# Recognition of AAEL001025-PA by a minibinder

The target is AAEL001025-PA, from Endopterygota.

Target sequence: MLDHKKCEAASQILNKAEPLFITRSEAFKFAVGDTIALPCEVSSPGSYMLAWKRGIAILTAGSTKVTPDPRVRLVNGYTLQILDASQQDAGDYICQMATMNPREITHHVEILAYNK

Starting binder sequence: SLQEELKKLFRRIIVRAQQAQLEELSKKNPDLEEIKRILKEFMEEYKEELKEILEENGVDSEELFEQQMDMMRQFMRILMRQAEEEKRRQENQ

Backbone model:
């Protein structure tokens, strides 16, 4: 027998909950020529837009690519890929959730010299 | 297809909005209120073009319209936050 008060309360909690990042901020190392892959996973995808940023440049907004860089793409949801890595790709990449109180994770990317 | 038209519209607006914001931020004394006005203008442009696309495709769905509008509002929030952060960074230099 269904308890209407419990069902309504559970529905309200789910409707009010902001998603949380499942992915933790991390440091990554890639070699020149590698495909950079940076994950960004959230607990309740679809409620709020995720944006990838580098400095003041927005790379992607939701599933839409904003950057003109042809090497940049999203795969398997919101994993950011950058093909053919170079030293210029080193630095911090921010995945930001467009909640009222902003939430973000930052991945630090190091690019290693070509392996001898 | 309707899905392709909506994606093209969304991308066209967000690319132009970011370009306009970056142009204002490159000025000697960027004005955050001017950025707000610029983003509001893009928001109105998006709204009108979205209505046209839905009408042309015979779609009368308030839910779809509001979903598309909410997506653009979230993007504009990201942009405004970025502008505020960049202005603060410039003032600290």
């Amino acid at each position: 027998m269904l308890d209407h008060k419990k069902c309504e309360a559970a529905s309200q909690i789910l409707n009010k909950a902001e998603p949380l990042f499942i992915t933790r901020s991390e440091a990554f190392k890639f070699a020149v020529g590698d495909t950079i892959a940076l994950p960004c996973e959230v607990s309740s995808p679809g409620s709020y837009m995720l944006a990838w940023k580098r400095g003041i440049a927005i790379l992607t907004a939701g599933s839409t690519k904003v950057t003109p860089d042809p090497r940049v793409r999203l795969v398997n949801g919101y994993t950011l890929q950058i093909l053919d890595a170079s030293q210029q790709d080193a630095g911090d990449y921010i995945c930001q959730m467009a909640t009222m109180n902003p939430r973000e994770i930052t991945h630090h990317v190091e690019i290693l010299a070509y392996n001898k | 297809s309707l899905q392709e038209e909506l994606k093209k519209l969304f991308r066209r607006i967000i690319v132009r909005a970011q370009q306009a914001q970056l142009e204002e931020l490159s000025k000697k004394n960027p004005d955050l209120e001017e950025i707000k006005r610029i983003l509001k203008e893009f928001m109105e442009e998006y709204k009108e073009e979205l209505k046209e696309i839905l009408e042309e495709n015979g779609v009368d769905s308030e839910e779809l319209f509001e979903q598309q509008m909410d997506m653009m509002r979230q993007f504009m929030r990201i942009l405004m936050r970025q502008a505020e952060e960049e202005k603060r960074r410039q003032e600290n230099q």

All structures and binding effects described here are computed rather than measured, and may be mistaken.

## 1. R11N

Evaluated against the starting design, the R11N variant is predicted to bind about as strongly. In the binder's first helix, R11 rests against target T64 and hydrogen-bonds to the backbone of target K65. The shorter asparagine keeps the T64 contact but gives up the bond, which therefore seems to contribute little. The starting design remains the template, the best design so far on which each replacement is made.

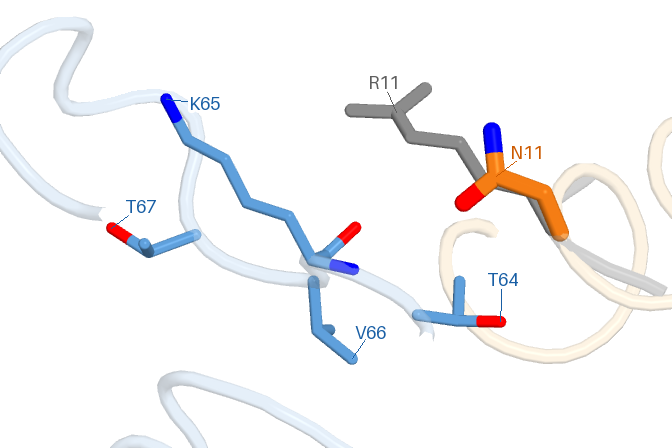
R11N near target T64, K65 and V66, with the old side chain in gray, the new one in orange and target residues in blue. Throughout, dashed lines are the polar contacts of just the one model drawn; the description keeps to bonds found in a majority of the models.

## 2. Q18H

With Q18H, the binder is expected to bind the target more readily. Q18, in helix 1, touches target I58 and hydrogen-bonds to its backbone. Histidine preserves both interactions and also meets target A57 and V66, although binder F75 and I78 lose touch with I58. The compact ring probably covers more of this nonpolar patch while still satisfying the backbone. Q18H joins the template.

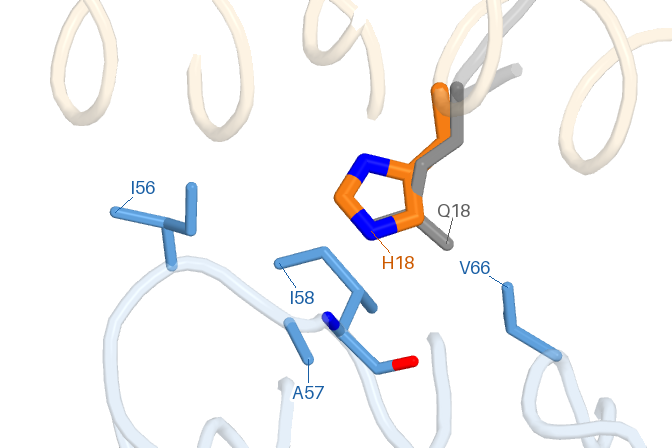
Q18H beside target I56, A57, I58 and V66.

## 3. I14H

When I14H is introduced into the template, predicted binding declines sharply. I14 sits in helix 1 against target T64 and V66, whereas histidine only grazes these residues and target M49 and A61. A flat, polar ring appears to be a poor substitute for a branched hydrocarbon on this largely nonpolar surface. I14 stays.

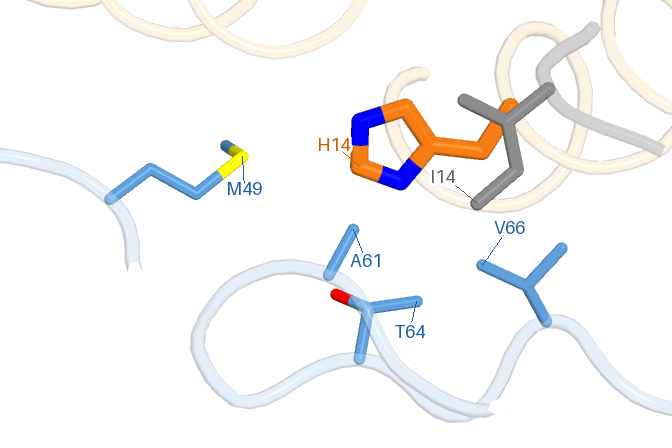
I14H with target M49, A61, T64 and V66.

## 4. F75Y

The F75Y variant binds more weakly than the template in the prediction. F75, in helix 3, lies against target M49 and A61, and tyrosine does the same. Its added hydroxyl gains no hydrogen bond to the target, and elsewhere the salt bridge between binder E85 and target K53 disappears. Either the cost of placing a polar group among nonpolar neighbors or the lost ion pair could contribute. F75 is retained.

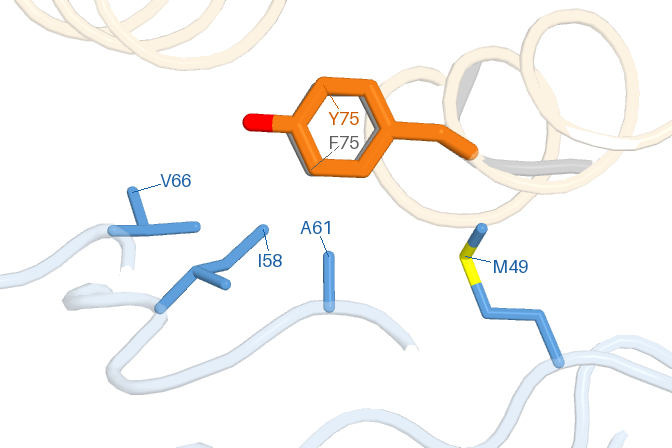
F75Y among target M49, I58, A61 and V66.

## 5. F75L

Given F75L, the binder is modelled to bind much less readily. Leucine still reaches target M49 but no longer target A61. Nonpolar character alone is apparently insufficient: taken with the tyrosine result, this suggests a site suited to the breadth of an aromatic ring without a polar tip. The template keeps its phenylalanine.

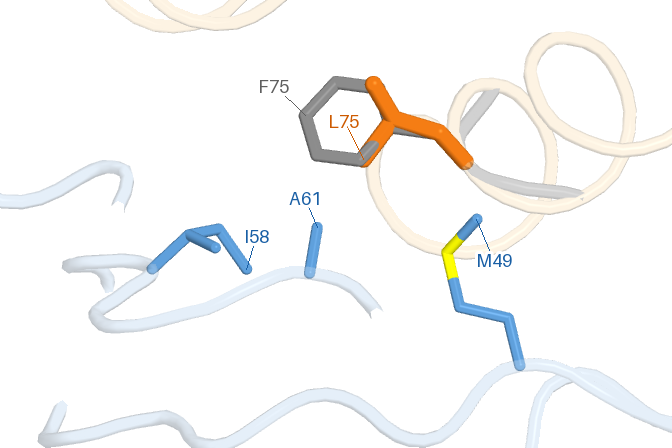
F75L facing target M49, I58 and A61.

## 6. Q74M

On introducing Q74M, computed binding falls steeply. Q74, in helix 3, nestles against target Y48, M49 and A98 and hydrogen-bonds to the M49 backbone. Methionine has similar length and the same neighbors, but cannot replace the amide's bond. The salt bridge from binder E85 to target K53 is also lost. Filling the space without serving the backbone seems inadequate, and Q74 stays.

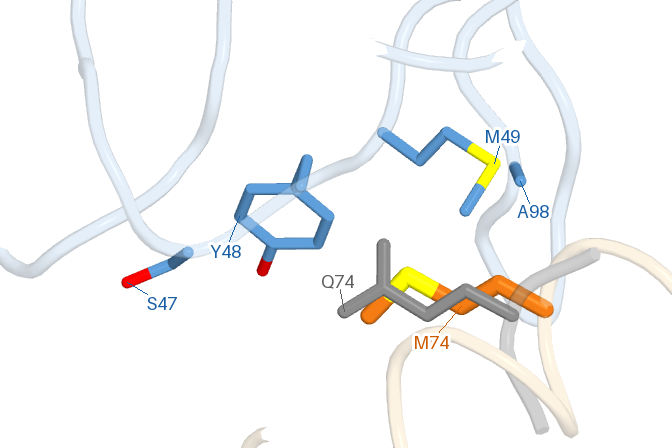
Q74M next to target S47, Y48, M49 and A98.

## 7. R81Q

Compared with the template, the R81Q variant is predicted to bind more strongly. R81, in helix 3, leans on target P102 and hydrogen-bonds to the backbone of T99 in the same target loop. Glutamine maintains these interactions and adds hydrogen bonds to target Q96 and the backbone of target M100. The shorter amide, both a donor and an acceptor, probably matches these polar groups better than arginine, whose side chain only donates. R81Q is carried forward.

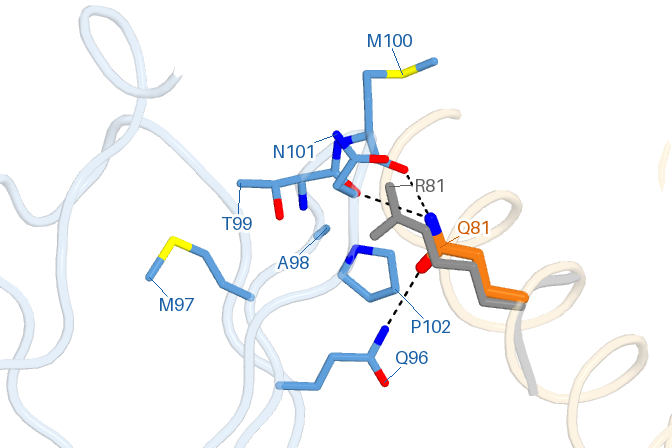
R81Q along the target segment from Q96 to P102.

## 8. Q82E

With Q82E, the binder is expected to engage the target far less readily. In the template, Q82 of helix 3 touches target I56 and hydrogen-bonds to its backbone. Glutamate stays against I56 and forms a salt bridge with target K53, but the backbone bond goes, as does the one from binder Q81 to target M100. The new ion pair may not repay the cost of stripping water from a carboxylate beside a nonpolar residue. Q82 remains for now.

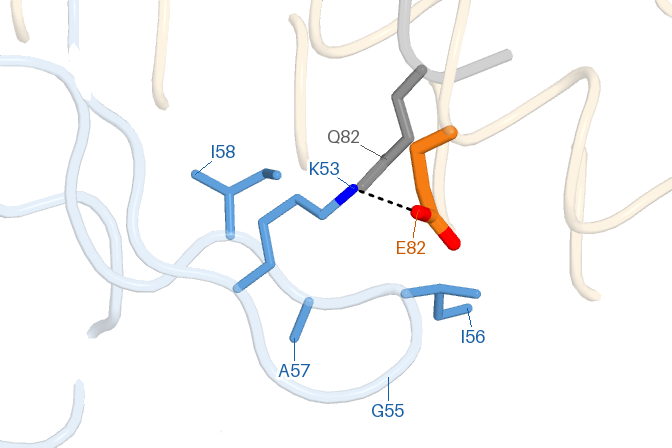
Q82E near target K53, G55, I56 and I58.

## 9. Q81M

When Q81M enters the template, predicted binding declines. Methionine preserves the contact with target P102 but forfeits the hydrogen bonds to target Q96, T99 and M100. Binder R77 also loses its contact with M100. This supports the inference that glutamine is useful here for its polar end, since a nonpolar chain of similar size does less well. Q81 is kept.

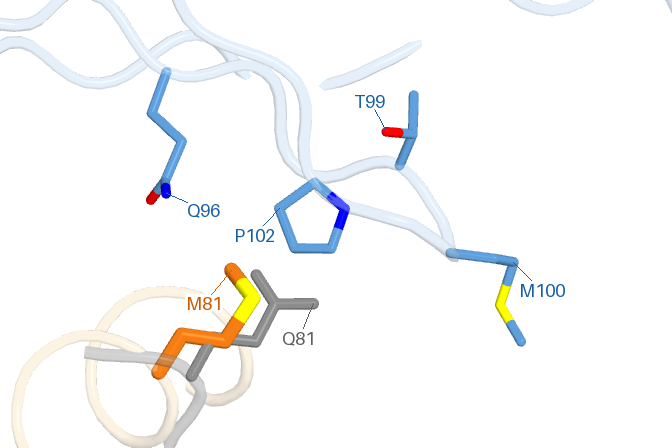
Q81M with target Q96, T99, M100 and P102.

## 10. H18V

The H18V variant is computed to bind far more weakly than the template. Valine touches target V66 but abandons histidine's contacts with target A57 and I58, including the backbone hydrogen bond. Binder Q82 picks up interactions with target G55 and I58, while binder Q81 loses its bond to target M100. Valine probably lacks both the reach and the polar group that this position needs. H18 stays.

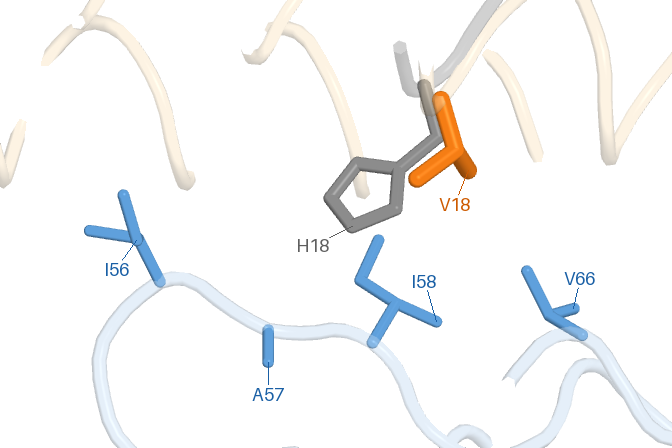
H18V opposite target I56, A57, I58 and V66.

## 11. Q74M with glutamine at 81

Carrying Q74M, this time alongside Q81, the binder is again predicted to bind much less readily. Methionine keeps its place against target Y48, M49 and A98 without the bond to the M49 backbone. The secondary losses differ, as binder R77 and Q81 now lose their interactions with target M100. The missing bond at position 74 is common to both settings and is thus the likelier cause. The replacement is discarded.

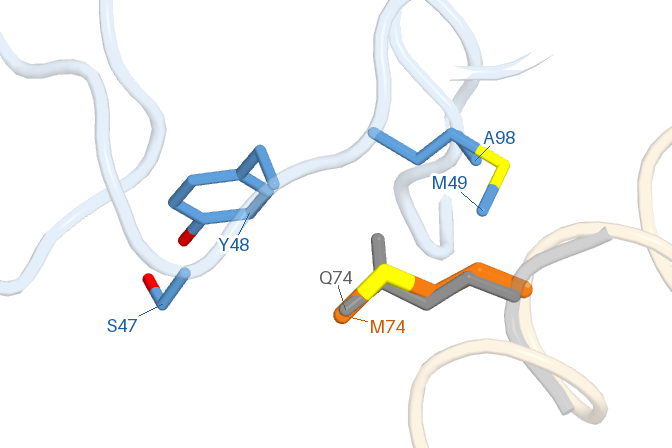
Q74M amid target S47, Y48, M49 and A98.

## 12. H18Y

When H18Y is made in the template, modelled binding drops markedly. Tyrosine retains histidine's interactions with target A57 and I58, reaches target V66 and adds a hydrogen bond to the backbone of target I56. Binder Q82 also gains contacts with target G55 and I58. These additions do not explain the decline. The larger ring may strain the fit, but that is conjecture. H18 is retained.

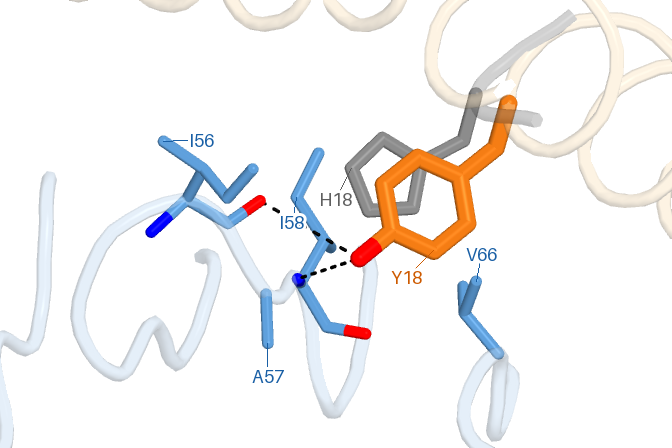
H18Y alongside target I56, A57, I58 and V66.

## 13. Q82T

Set against the template, the Q82T variant is expected to bind more strongly. Threonine remains against target I56 and trades glutamine's bond to that backbone for a hydrogen bond to target K53. Binder L25 now reaches I56 as well. A small, neutral side chain may let the binder settle around I56 while engaging the lysine. Because threonine and glutamate both give up the backbone bond, its loss alone is unlikely to explain the Q82E result. Q82T joins the template.

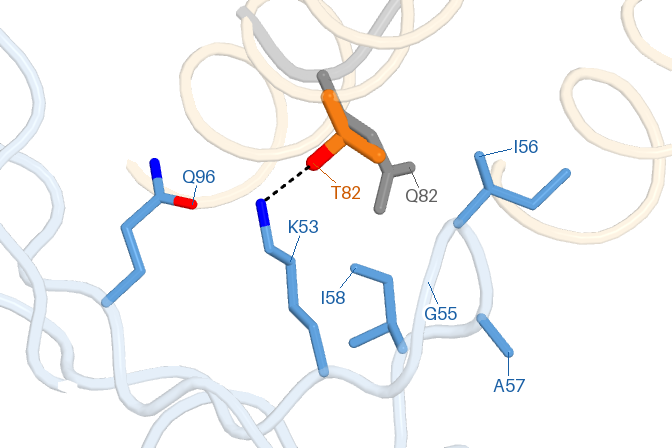
Q82T with target K53, G55, I56, I58 and Q96.

## 14. M71I

With M71I, the binder is predicted to bind the target much as before. Methionine and isoleucine at this helix 3 position both merely brush target M49. So marginal a contact probably gives little basis for preferring one nonpolar shape to the other. The template keeps M71.

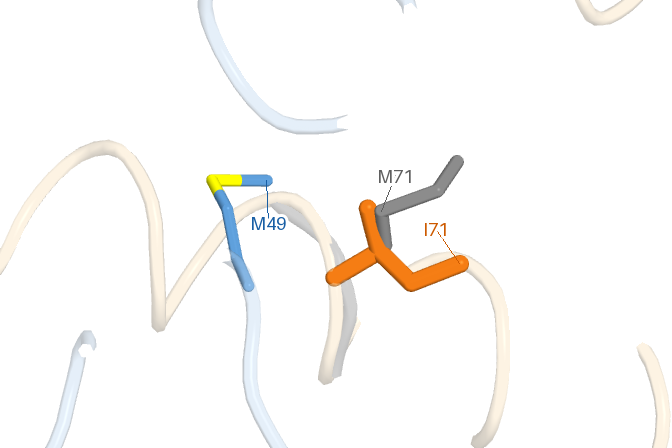
M71I near target M49.

## 15. Q74N

On introducing Q74N, computed binding declines. Asparagine still touches target M49 and A98, but loses target Y48 and the hydrogen bond to the M49 backbone. It has the same amide as glutamine on a chain one carbon shorter. With the methionine variants, this suggests that the position needs both the polar group and the length to deliver it. Q74 stays.

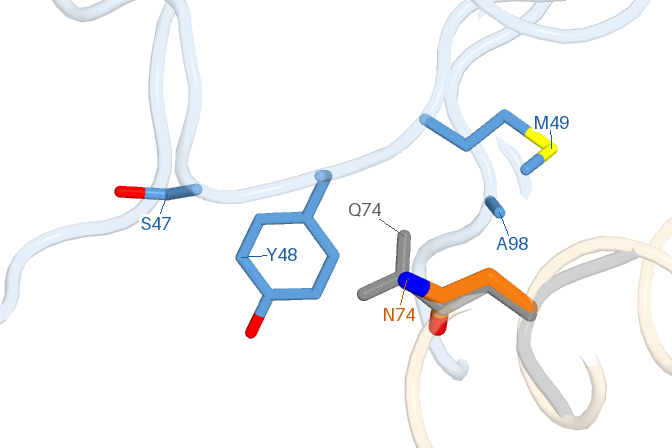
Q74N beside target S47, Y48, M49 and A98.

## 16. R77M

The R77M variant is modelled to bind about as strongly as the template. R77, in helix 3, hydrogen-bonds to the backbone of target A98 and lies against target M100. Methionine exchanges these interactions for a contact with target T99. Either the new contact compensates or the original ones are worth little, so a backbone bond is not always indispensable. R77 is kept.

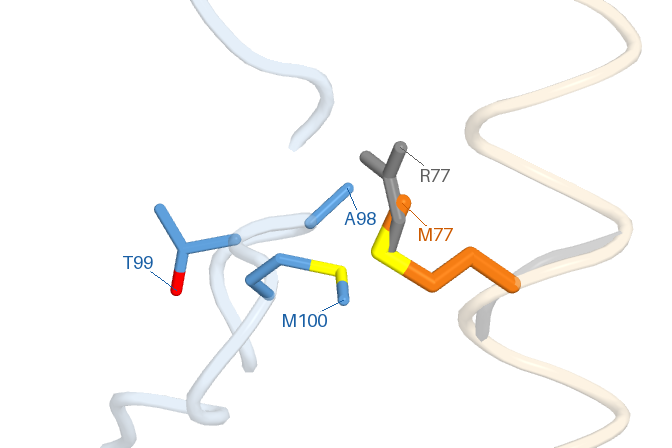
R77M by target A98, T99 and M100.

## 17. I53V

When I53V is introduced, predicted binding holds steady. Binder position 53 lies in helix 2, and neither isoleucine nor valine makes a lasting contact with the target. Removing a methyl group here appears to leave recognition undisturbed. The template is unchanged.

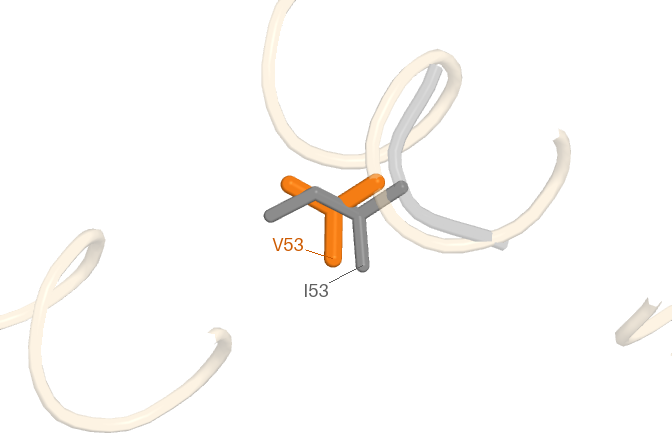
I53V, with no target residue close enough to be drawn.

## The resulting design

The best design overall combines Q18H, R81Q and Q82T. It is predicted to bind far better than the starting design, and its interface is modelled with confidence.

Final binder sequence: SLQEELKKLFRRIIVRAHQAQLEELSKKNPDLEEIKRILKEFMEEYKEELKEILEENGVDSEELFEQQMDMMRQFMRILMQTAEEEKRRQENQ

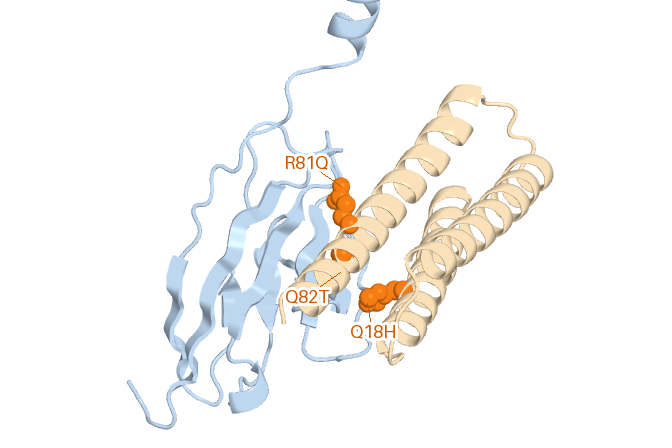
The whole final complex, with the target in pale blue, the binder in pale orange and the side chains that differ from the start as orange spheres.

## What the target asks of a binder

The predictions favor a binder whose first and third helices combine close nonpolar fit with precisely placed, neutral hydrogen-bonding groups. The nonpolar fit depends on binder I14 against target T64 and V66, and on binder F75 against target M49 and A61. Binder L22, L25, I78 and L79 also cover nonpolar target residues, though none is tested by replacement.

Among the polar positions, the predictions favor histidine at 18 for the backbone of target I58, glutamine at 74 for the backbone of target M49, glutamine at 81 for target Q96 and the T99–M100 backbone, and threonine at 82 between target K53 and I56. Binder positions 11, 53, 71 and 77 tolerate the replacements tried, without a predicted gain.

The changes to avoid are a polar ring at 14, a smaller or hydroxyl-bearing side chain at 75, methionine in place of the amides at 74 and 81, a shortened amide at 74, valine or tyrosine at 18, and glutamate at 82. An extra hydrogen bond or salt bridge does not ensure stronger predicted binding, and seems to help only when the size and charge of the side chain also suit the site.